Reading a nanobody interface on a plasmid stabilization protein

A tyrosine on one of the target's helices sits in the middle of this site, with greasy side chains to one side and glutamates to the other. The target is a plasmid stabilization system protein from Flavobacteriales, and the binder is a nanobody. All structures and binding outcomes here are computed, not measured.

Target sequence: MRYNLVILDQAQEEINQAYKYYLEISFSVMKSFDDQLEKAYQSLETNPFFQFRYKRLRALPFKSFPYMIFFDINEEEKVVYIYSVFNTNQSPEKYPDR

Starting nanobody: EVKLVESGGGLVQPGGSLRLSCAASGSISSLFSVGWYRQTPGKQRDLVADIFRYGATIYGDSVKGRFTISRDNTKNTVYLQMNSLKPEDTAVYYCYGADSDDNAYWGQGTQVTVSS

Co-folded model of the target and the binder:
Amino acid sequence: MRYNLVILDQAQEEINQAYKYYLEISFSVMKSFDDQLEKAYQSLETNPFFQFRYKRLRALPFKSFPYMIFFDINEEEKVVYIYSVFNTNQSPEKYPDR
Amino acid sequence: EVKLVESGGGLVQPGGSLRLSCAASGSISSLFSVGWYRQTPGKQRDLVADIFRYGATIYGDSVKGRFTISRDNTKNTVYLQMNSLKPEDTAVYYCYGADSDDNAYWGQGTQVTVSS
């Protein structure tokens, strides 16, 4: 069973900013971030049933980076909507409001 | 092995637009990223834009908002749409690709000249 991922505009912009930030450190660090994003996407595509962490959204934390993916599931359409790839060094007040 | 070929360079007036193309002879999907660097004589190559395998994009600060990178996997090609061109954008533009081991693949470059 596979889910399609829909990356919403806020999440895409947050991802772009993360890639730029880590590339300015080094290609190796940015590549490590990319690898964890790939693993997170694969998890969401195959088994997205992580617990709710904030209001109606579920969260999947990165292992080695200070980021969490906030998402929701449309089971009928088999779609995972990715609302935010959130830098956890920010205040929880800035969590996505969905 | 991937070979990259640029096209679309030329002479344009300030405020004008130009679209660069980078066609890959190997599989573009084997690359971790594909993008554009530019160089003026005597200076280092500067990142213009980069697009990654999952659609993430990076822009240099001086071009953000004016340039747009995109990828067409069916044509194995990456595009750079350049709008609101300034004389400071004059440079040789190189298509660049990187694999997962940070091996670089460079095109031969295409000249863009913005002159009033």

Numbering is sequential along each chain, without an antibody scheme. Mutations are always in the binder, and each design is made from and compared with the reference, the best design so far.

At the start, binder F32 in CDR1 lies against target F27, M30, K31 and D34. CDR2 residues F52, A56 and I58 surround that tyrosine, target Y19, while binder R53 pairs with target D34, D35 and E38.

True or false: the F32->D, F52->L, Y54->W design is predicted to bind less tightly than the reference.

Result: True, far less tightly, with no reliable pose. Binder F32 and F52 originally share target M30, and Y54 hydrogen-bonds to target E38. Aspartate plausibly suits the greasy patch poorly, but any of the mutations could be responsible.

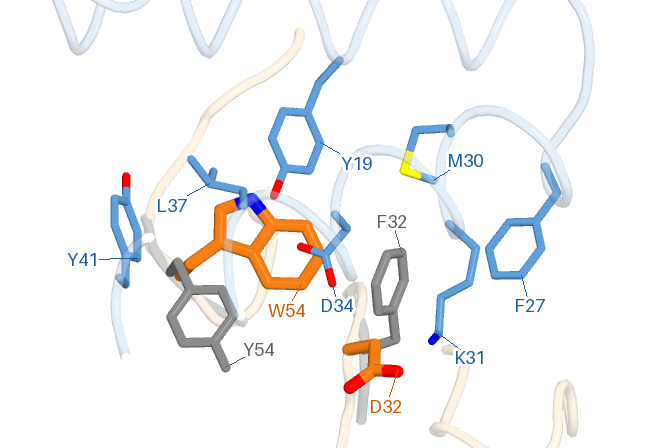
Y54->W and F32->D overlaid on the reference pose near target M30 and Y41, with old side chains gray, new ones orange and target residues blue. Each close-up shows one of several predicted models, with close polar atoms joined by dashes; the text goes by what most predictions agree on, which may be fewer bonds.

Do F52->Y, T57->R and I58->E improve predicted binding, or are they a liability?

Result: They are a severe liability, and the pose is uncertain. In the reference, T57 hydrogen-bonds to target N16, and I58 rests against target Y19, K20 and L23. Charged replacements may disrupt this close fit.

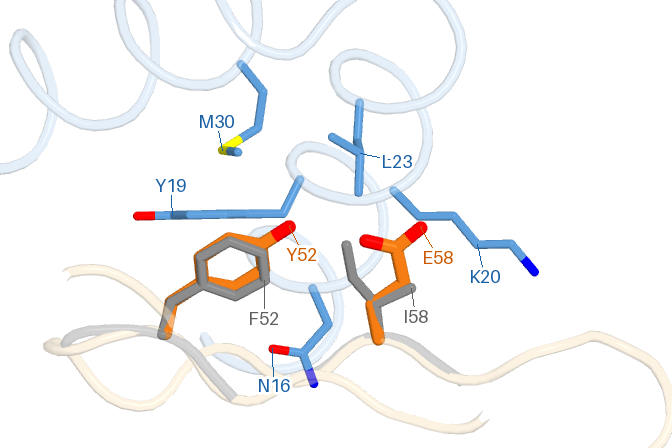
I58->E and F52->Y overlaid on the reference pose near target Y19, K20 and L23.

How do D99->I and S100->I in CDR3 affect predicted recognition of the target?

Result: Recognition suffers. Position 99 only grazes target F27 either way, while I100 leans on target K31, which serine merely brushed. That added contact does not explain the decline.

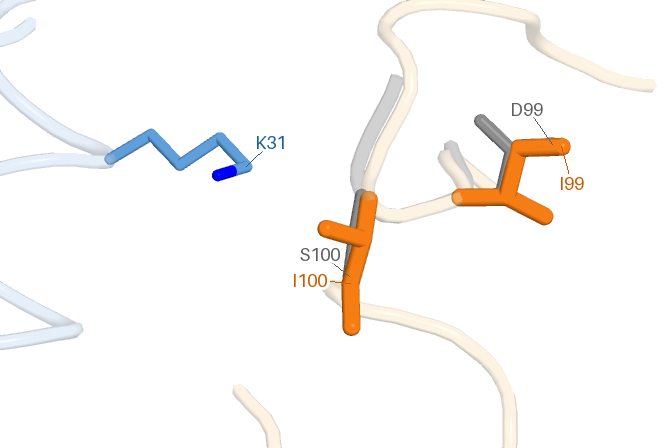
S100->I and D99->I near target K31.

True or false: A56->T, I58->Y and D101->L weaken predicted binding.

Result: True, greatly, and no dependable pose emerges. Binder A56 and I58 both sit against target Y19, so larger side chains may crowd it. D101 has no steady contact to lose.

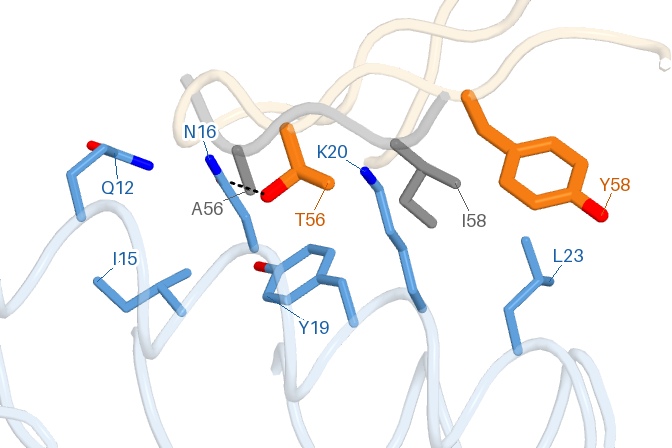
A56->T and I58->Y near target N16, Y19 and K20.

Are Y54->R and I58->V expected to help binding or hinder it?

Result: They help greatly, and this design becomes the reference. Y54 hydrogen-bonded to target E38; R54 forms salt bridges with both E38 and E45 and still lies against target Y41. A long, positive side chain seems well matched to this acidic patch. V58 keeps target Y19 and K20 but lets go of L23, and the two mutations' contributions are not separated.

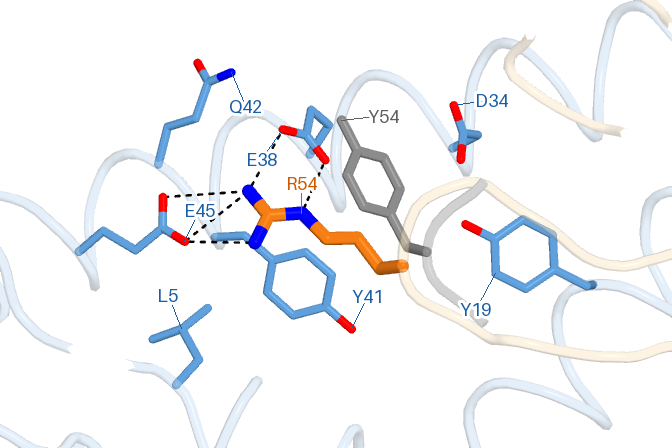
Y54->R near target E38, Y41 and E45.

What do F52->L, R54->Q and A56->N do to modelled recognition?

Result: Recognition suffers badly. Neutral Q54 trades both salt bridges for a hydrogen bond to target D34, and binder R53 loses its pairing with target D34 and D35. L52 still meets target Y19 and M30, and N56 adds a hydrogen bond to target N16, so the lost charge pairs are the likelier cause.

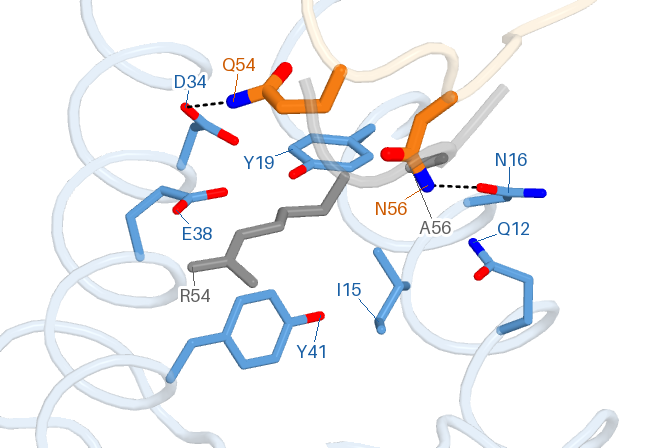
R54->Q and A56->N near target N16, Y19, D34 and E38.

True or false: the F32->L, S100->D, D102->G design is predicted to bind less tightly.

Result: False; it binds more tightly and becomes the reference. L32 retains all of phenylalanine's partners, and G102 gives up little. D100 replaces a backbone hydrogen bond to target K31 with a salt bridge, a plausible source of the gain. The gain comes even though D100 nears the like charge of target D34 and binder R53 loses its bridges to target D34 and D35.

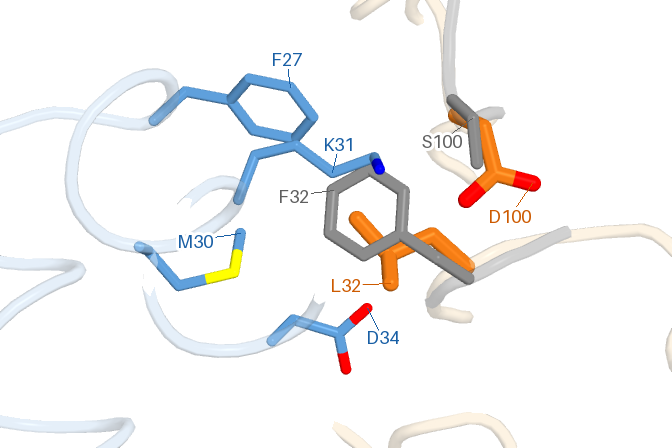
F32->L and S100->D near target F27, M30, K31 and D34.

Are R54->L and G102->W an asset or a liability for predicted binding?

Result: A major liability. L54 touches target L37, E38 and Y41 but cannot pair with the glutamates. W102 settles against target F27 and S28, while binder D100 loses its bridge to target K31 and L32 leaves target M30. Binder R53 regains salt bridges, which apparently do not compensate.

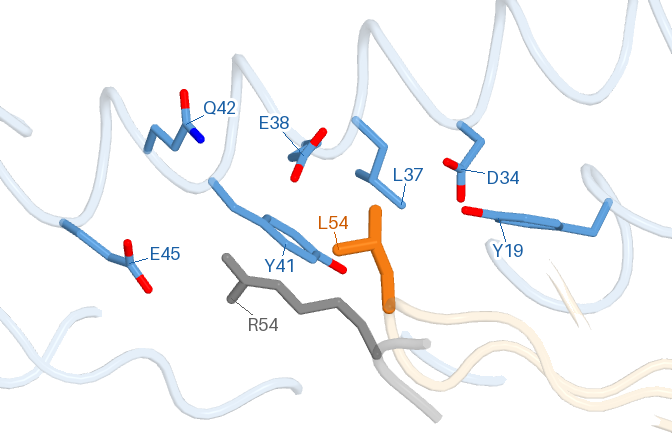
R54->L near target L37, E38, Y41 and E45.

How does predicted recognition respond to A98->V and D101->Y?

Result: It looks essentially the same. Valine meets target F27 as alanine did, and position 101 finds no steady partner. Binder L32 loses contact with target K31 at no evident cost.

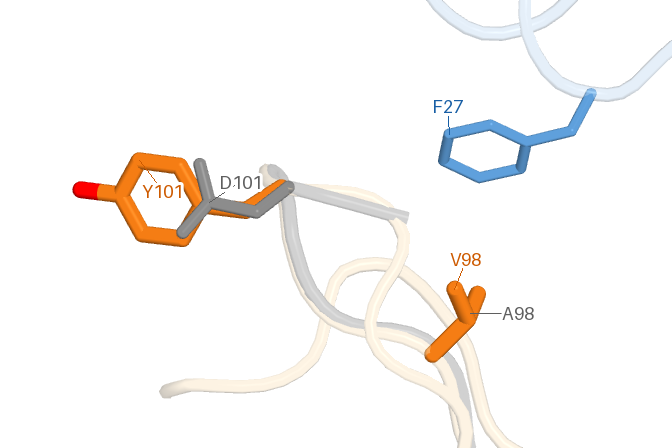
A98->V and D101->Y, with target F27.

True or false: D99->N and A104->E loosen predicted binding.

Result: False; binding is roughly equal. Position 99 still only skims target F27 and position 104 has no lasting contact, which probably explains why their charges matter little.

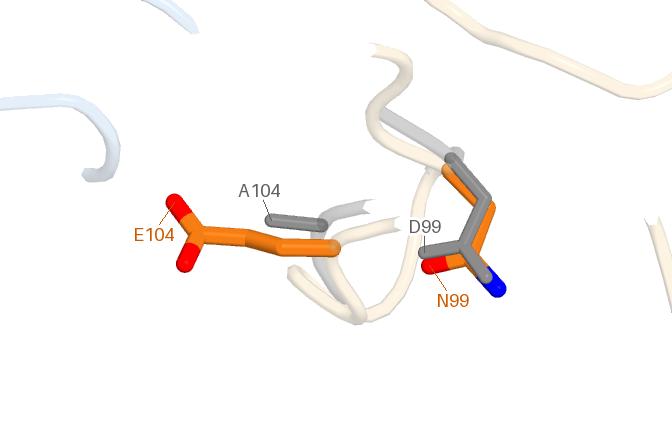
D99->N and A104->E, with no target residue close enough to draw.

Do R54->Y and Y59->A improve modelled binding or impair it?

Result: They impair it severely. Tyrosine hydrogen-bonds to target E38, but both salt bridges and the contact with target Y41 disappear, supporting the case for arginine. Binder position 59 also loses its backbone hydrogen bond to target K20, which may add to the cost.

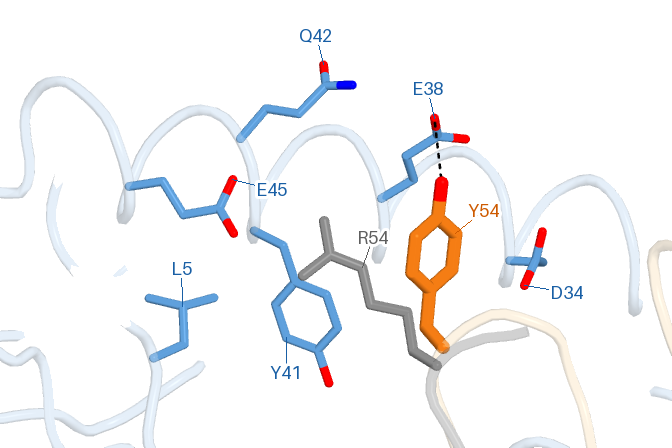
R54->Y near target E38, Y41 and E45.

What is the predicted effect of F52->N, G55->N and A56->V on recognition?

Result: Recognition falls sharply, with no trustworthy pose. Asparagine removes the ring that spans target Y19 and M30. The other mutations add bulk near target Q12 and Y19, where CDR2 may have little room.

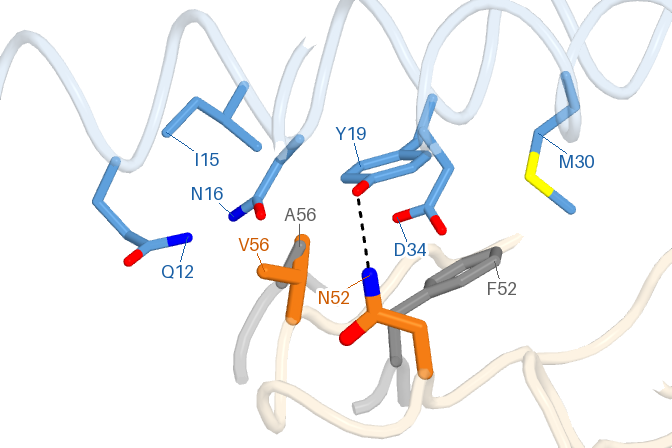
A56->V and F52->N near target Q12, Y19 and M30.

True or false: D99->N with D101->Y is expected to bind less tightly.

Result: False; binding is about equal. Both new side chains only brush target F27, and binder A98 loses its contact there, suggesting that this edge contributes little.

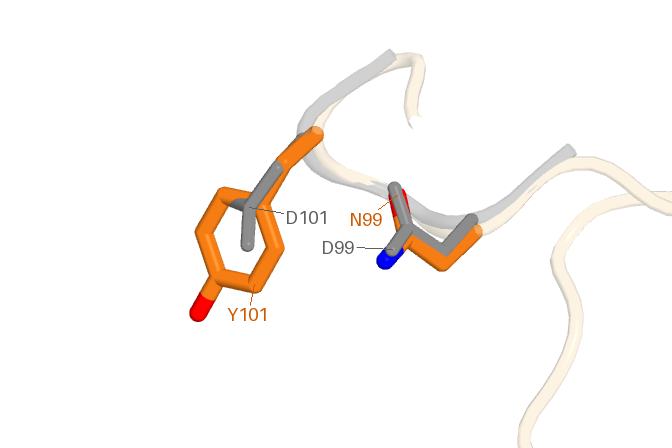
D99->N and D101->Y, with no target residue near enough to show.

Do A98->V and D99->N help or hurt predicted binding?

Result: Neither; they are neutral. V98 keeps a nonpolar contact with target F27 and N99 stays peripheral, so the interface scarcely changes.

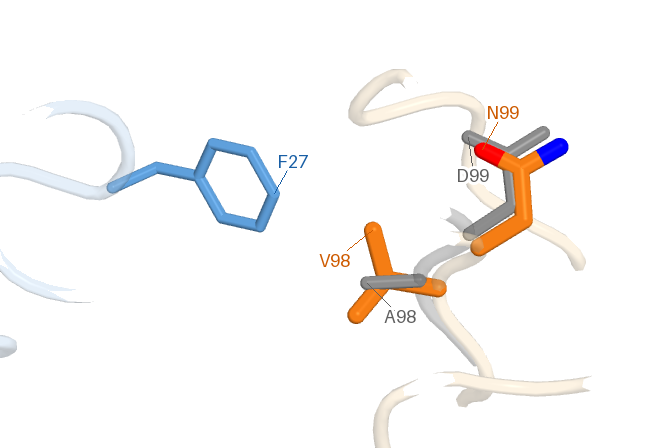
A98->V and D99->N near target F27.

How do L32->F, F52->Y and R54->Y affect computed recognition?

Result: Recognition suffers greatly. F32 and Y52 keep their predecessors' partners, whereas Y54 again offers target E38 a hydrogen bond in place of the bridges to E38 and E45. Position 54 is the leading suspect, though the hydroxyl at 52 may also cost something.

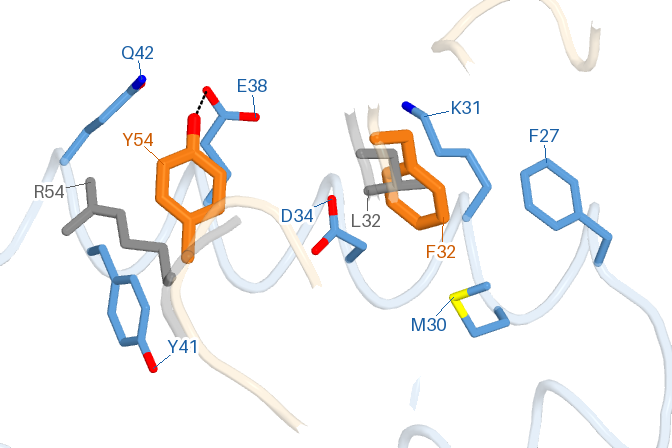
L32->F and R54->Y near target F27, M30, E38 and Y41.

True or false: V34->I, A98->V and D99->N reduce predicted affinity.

Result: False; it is roughly unchanged. Binder position 34 in CDR1 makes no steady contact with either side chain, and the CDR3 pair sits by target F27 much as before.

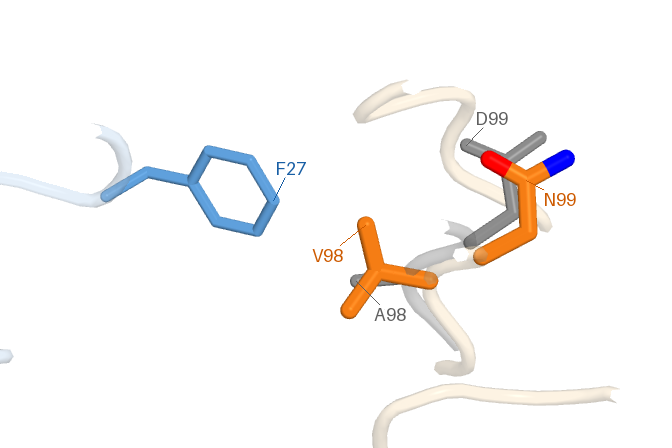
A98->V and D99->N beside target F27.

Are L32->Y, T57->S and V58->Y a benefit or a liability for predicted binding?

Result: A large liability, leaving the pose unresolved. Serine could in principle keep the hydrogen bonds to target N16. The tyrosines seem likelier culprits, bringing a hydroxyl toward target F27 and M30 and a bulky ring toward Y19 and K20.

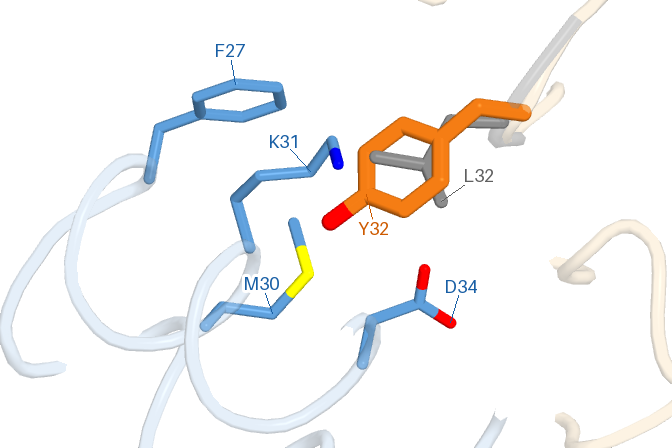
L32->Y overlaid on the reference pose near target F27, M30, K31 and D34.

What happens to predicted recognition with D50->H, D100->L and G102->Y?

Result: Recognition suffers. L100 exchanges the salt bridge to target K31 for a backbone hydrogen bond, and H50 stays marginal near target L23. Y102 spreads over target F27, S28 and K31, but binder L32 loses target M30, as it did with W102. A large ring here may shift the fit, and the return of binder R53's bridges does not offset the losses.

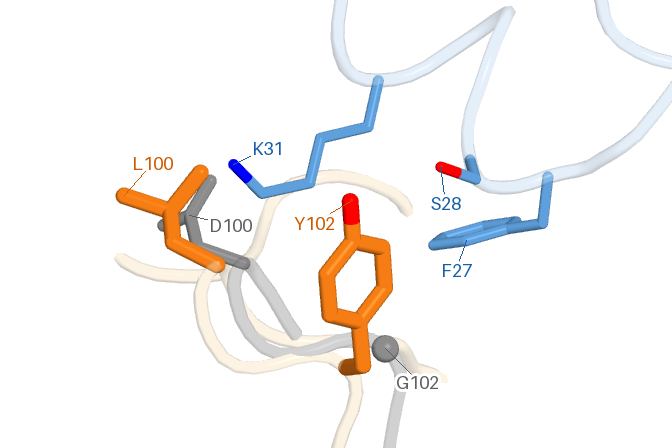
G102->Y and D100->L near target F27, S28 and K31.

True or false: the F52->I, V58->S design is predicted to bind less tightly.

Result: True, by a wide margin, and its pose is unreliable. Both original side chains cover target Y19. Losing the ring at 52 and making 58 polar probably strips away much of that cover.

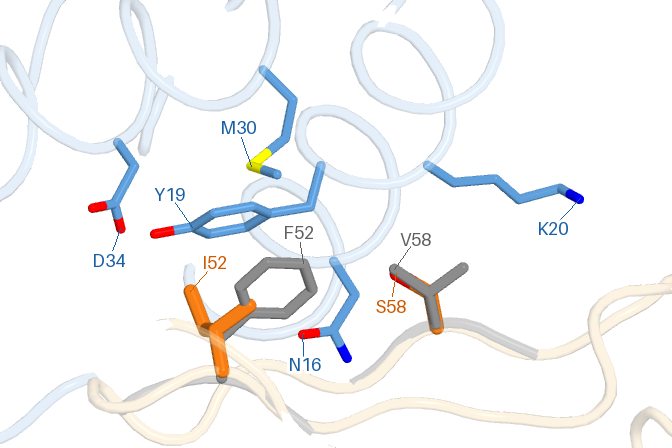
V58->S and F52->I overlaid on the reference pose near target Y19, K20 and M30.

The best design overall carries F32->L, Y54->R, I58->V, S100->D and D102->G. It has a confidently modelled interface and is predicted to bind far better than the starting nanobody.

Final sequence: EVKLVESGGGLVQPGGSLRLSCAASGSISSLLSVGWYRQTPGKQRDLVADIFRRGATVYGDSVKGRFTISRDNTKNTVYLQMNSLKPEDTAVYYCYGADDDGNAYWGQGTQVTVSS

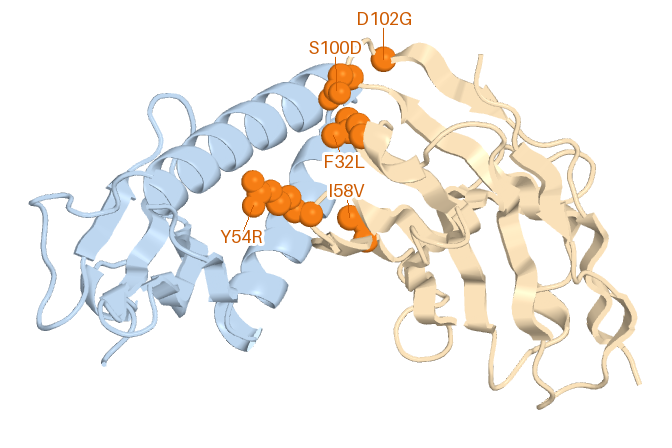
The final complex, with the target pale blue, the binder pale orange and side chains that differ from the start as orange spheres.

The predictions favor a hydrophobic center flanked by matched charges. Binder F52, a small A56 and a compact, nonpolar V58 cover target Y19, while leucine or phenylalanine at 32 meets target F27 and M30. Arginine at 54 reaches target E38 and E45, and aspartate at 100 pairs with target K31. Binder T57 and the backbone of Y59 hydrogen-bond to target N16 and K20, and framework D61 and K64 pair with target K20 and E13.

The predictions disfavor designs with an uncharged residue at 54, any tested replacement at 52 or 56, polar or aromatic residues at 58, aspartate or tyrosine at 32, greasy side chains at 100, or large rings at 102. These mutations all come in combinations, so individual blame remains an inference. Binder positions 34, 98, 101 and 104 tolerate the changes seen in the neutral designs, as does asparagine at 99, with no predicted gain.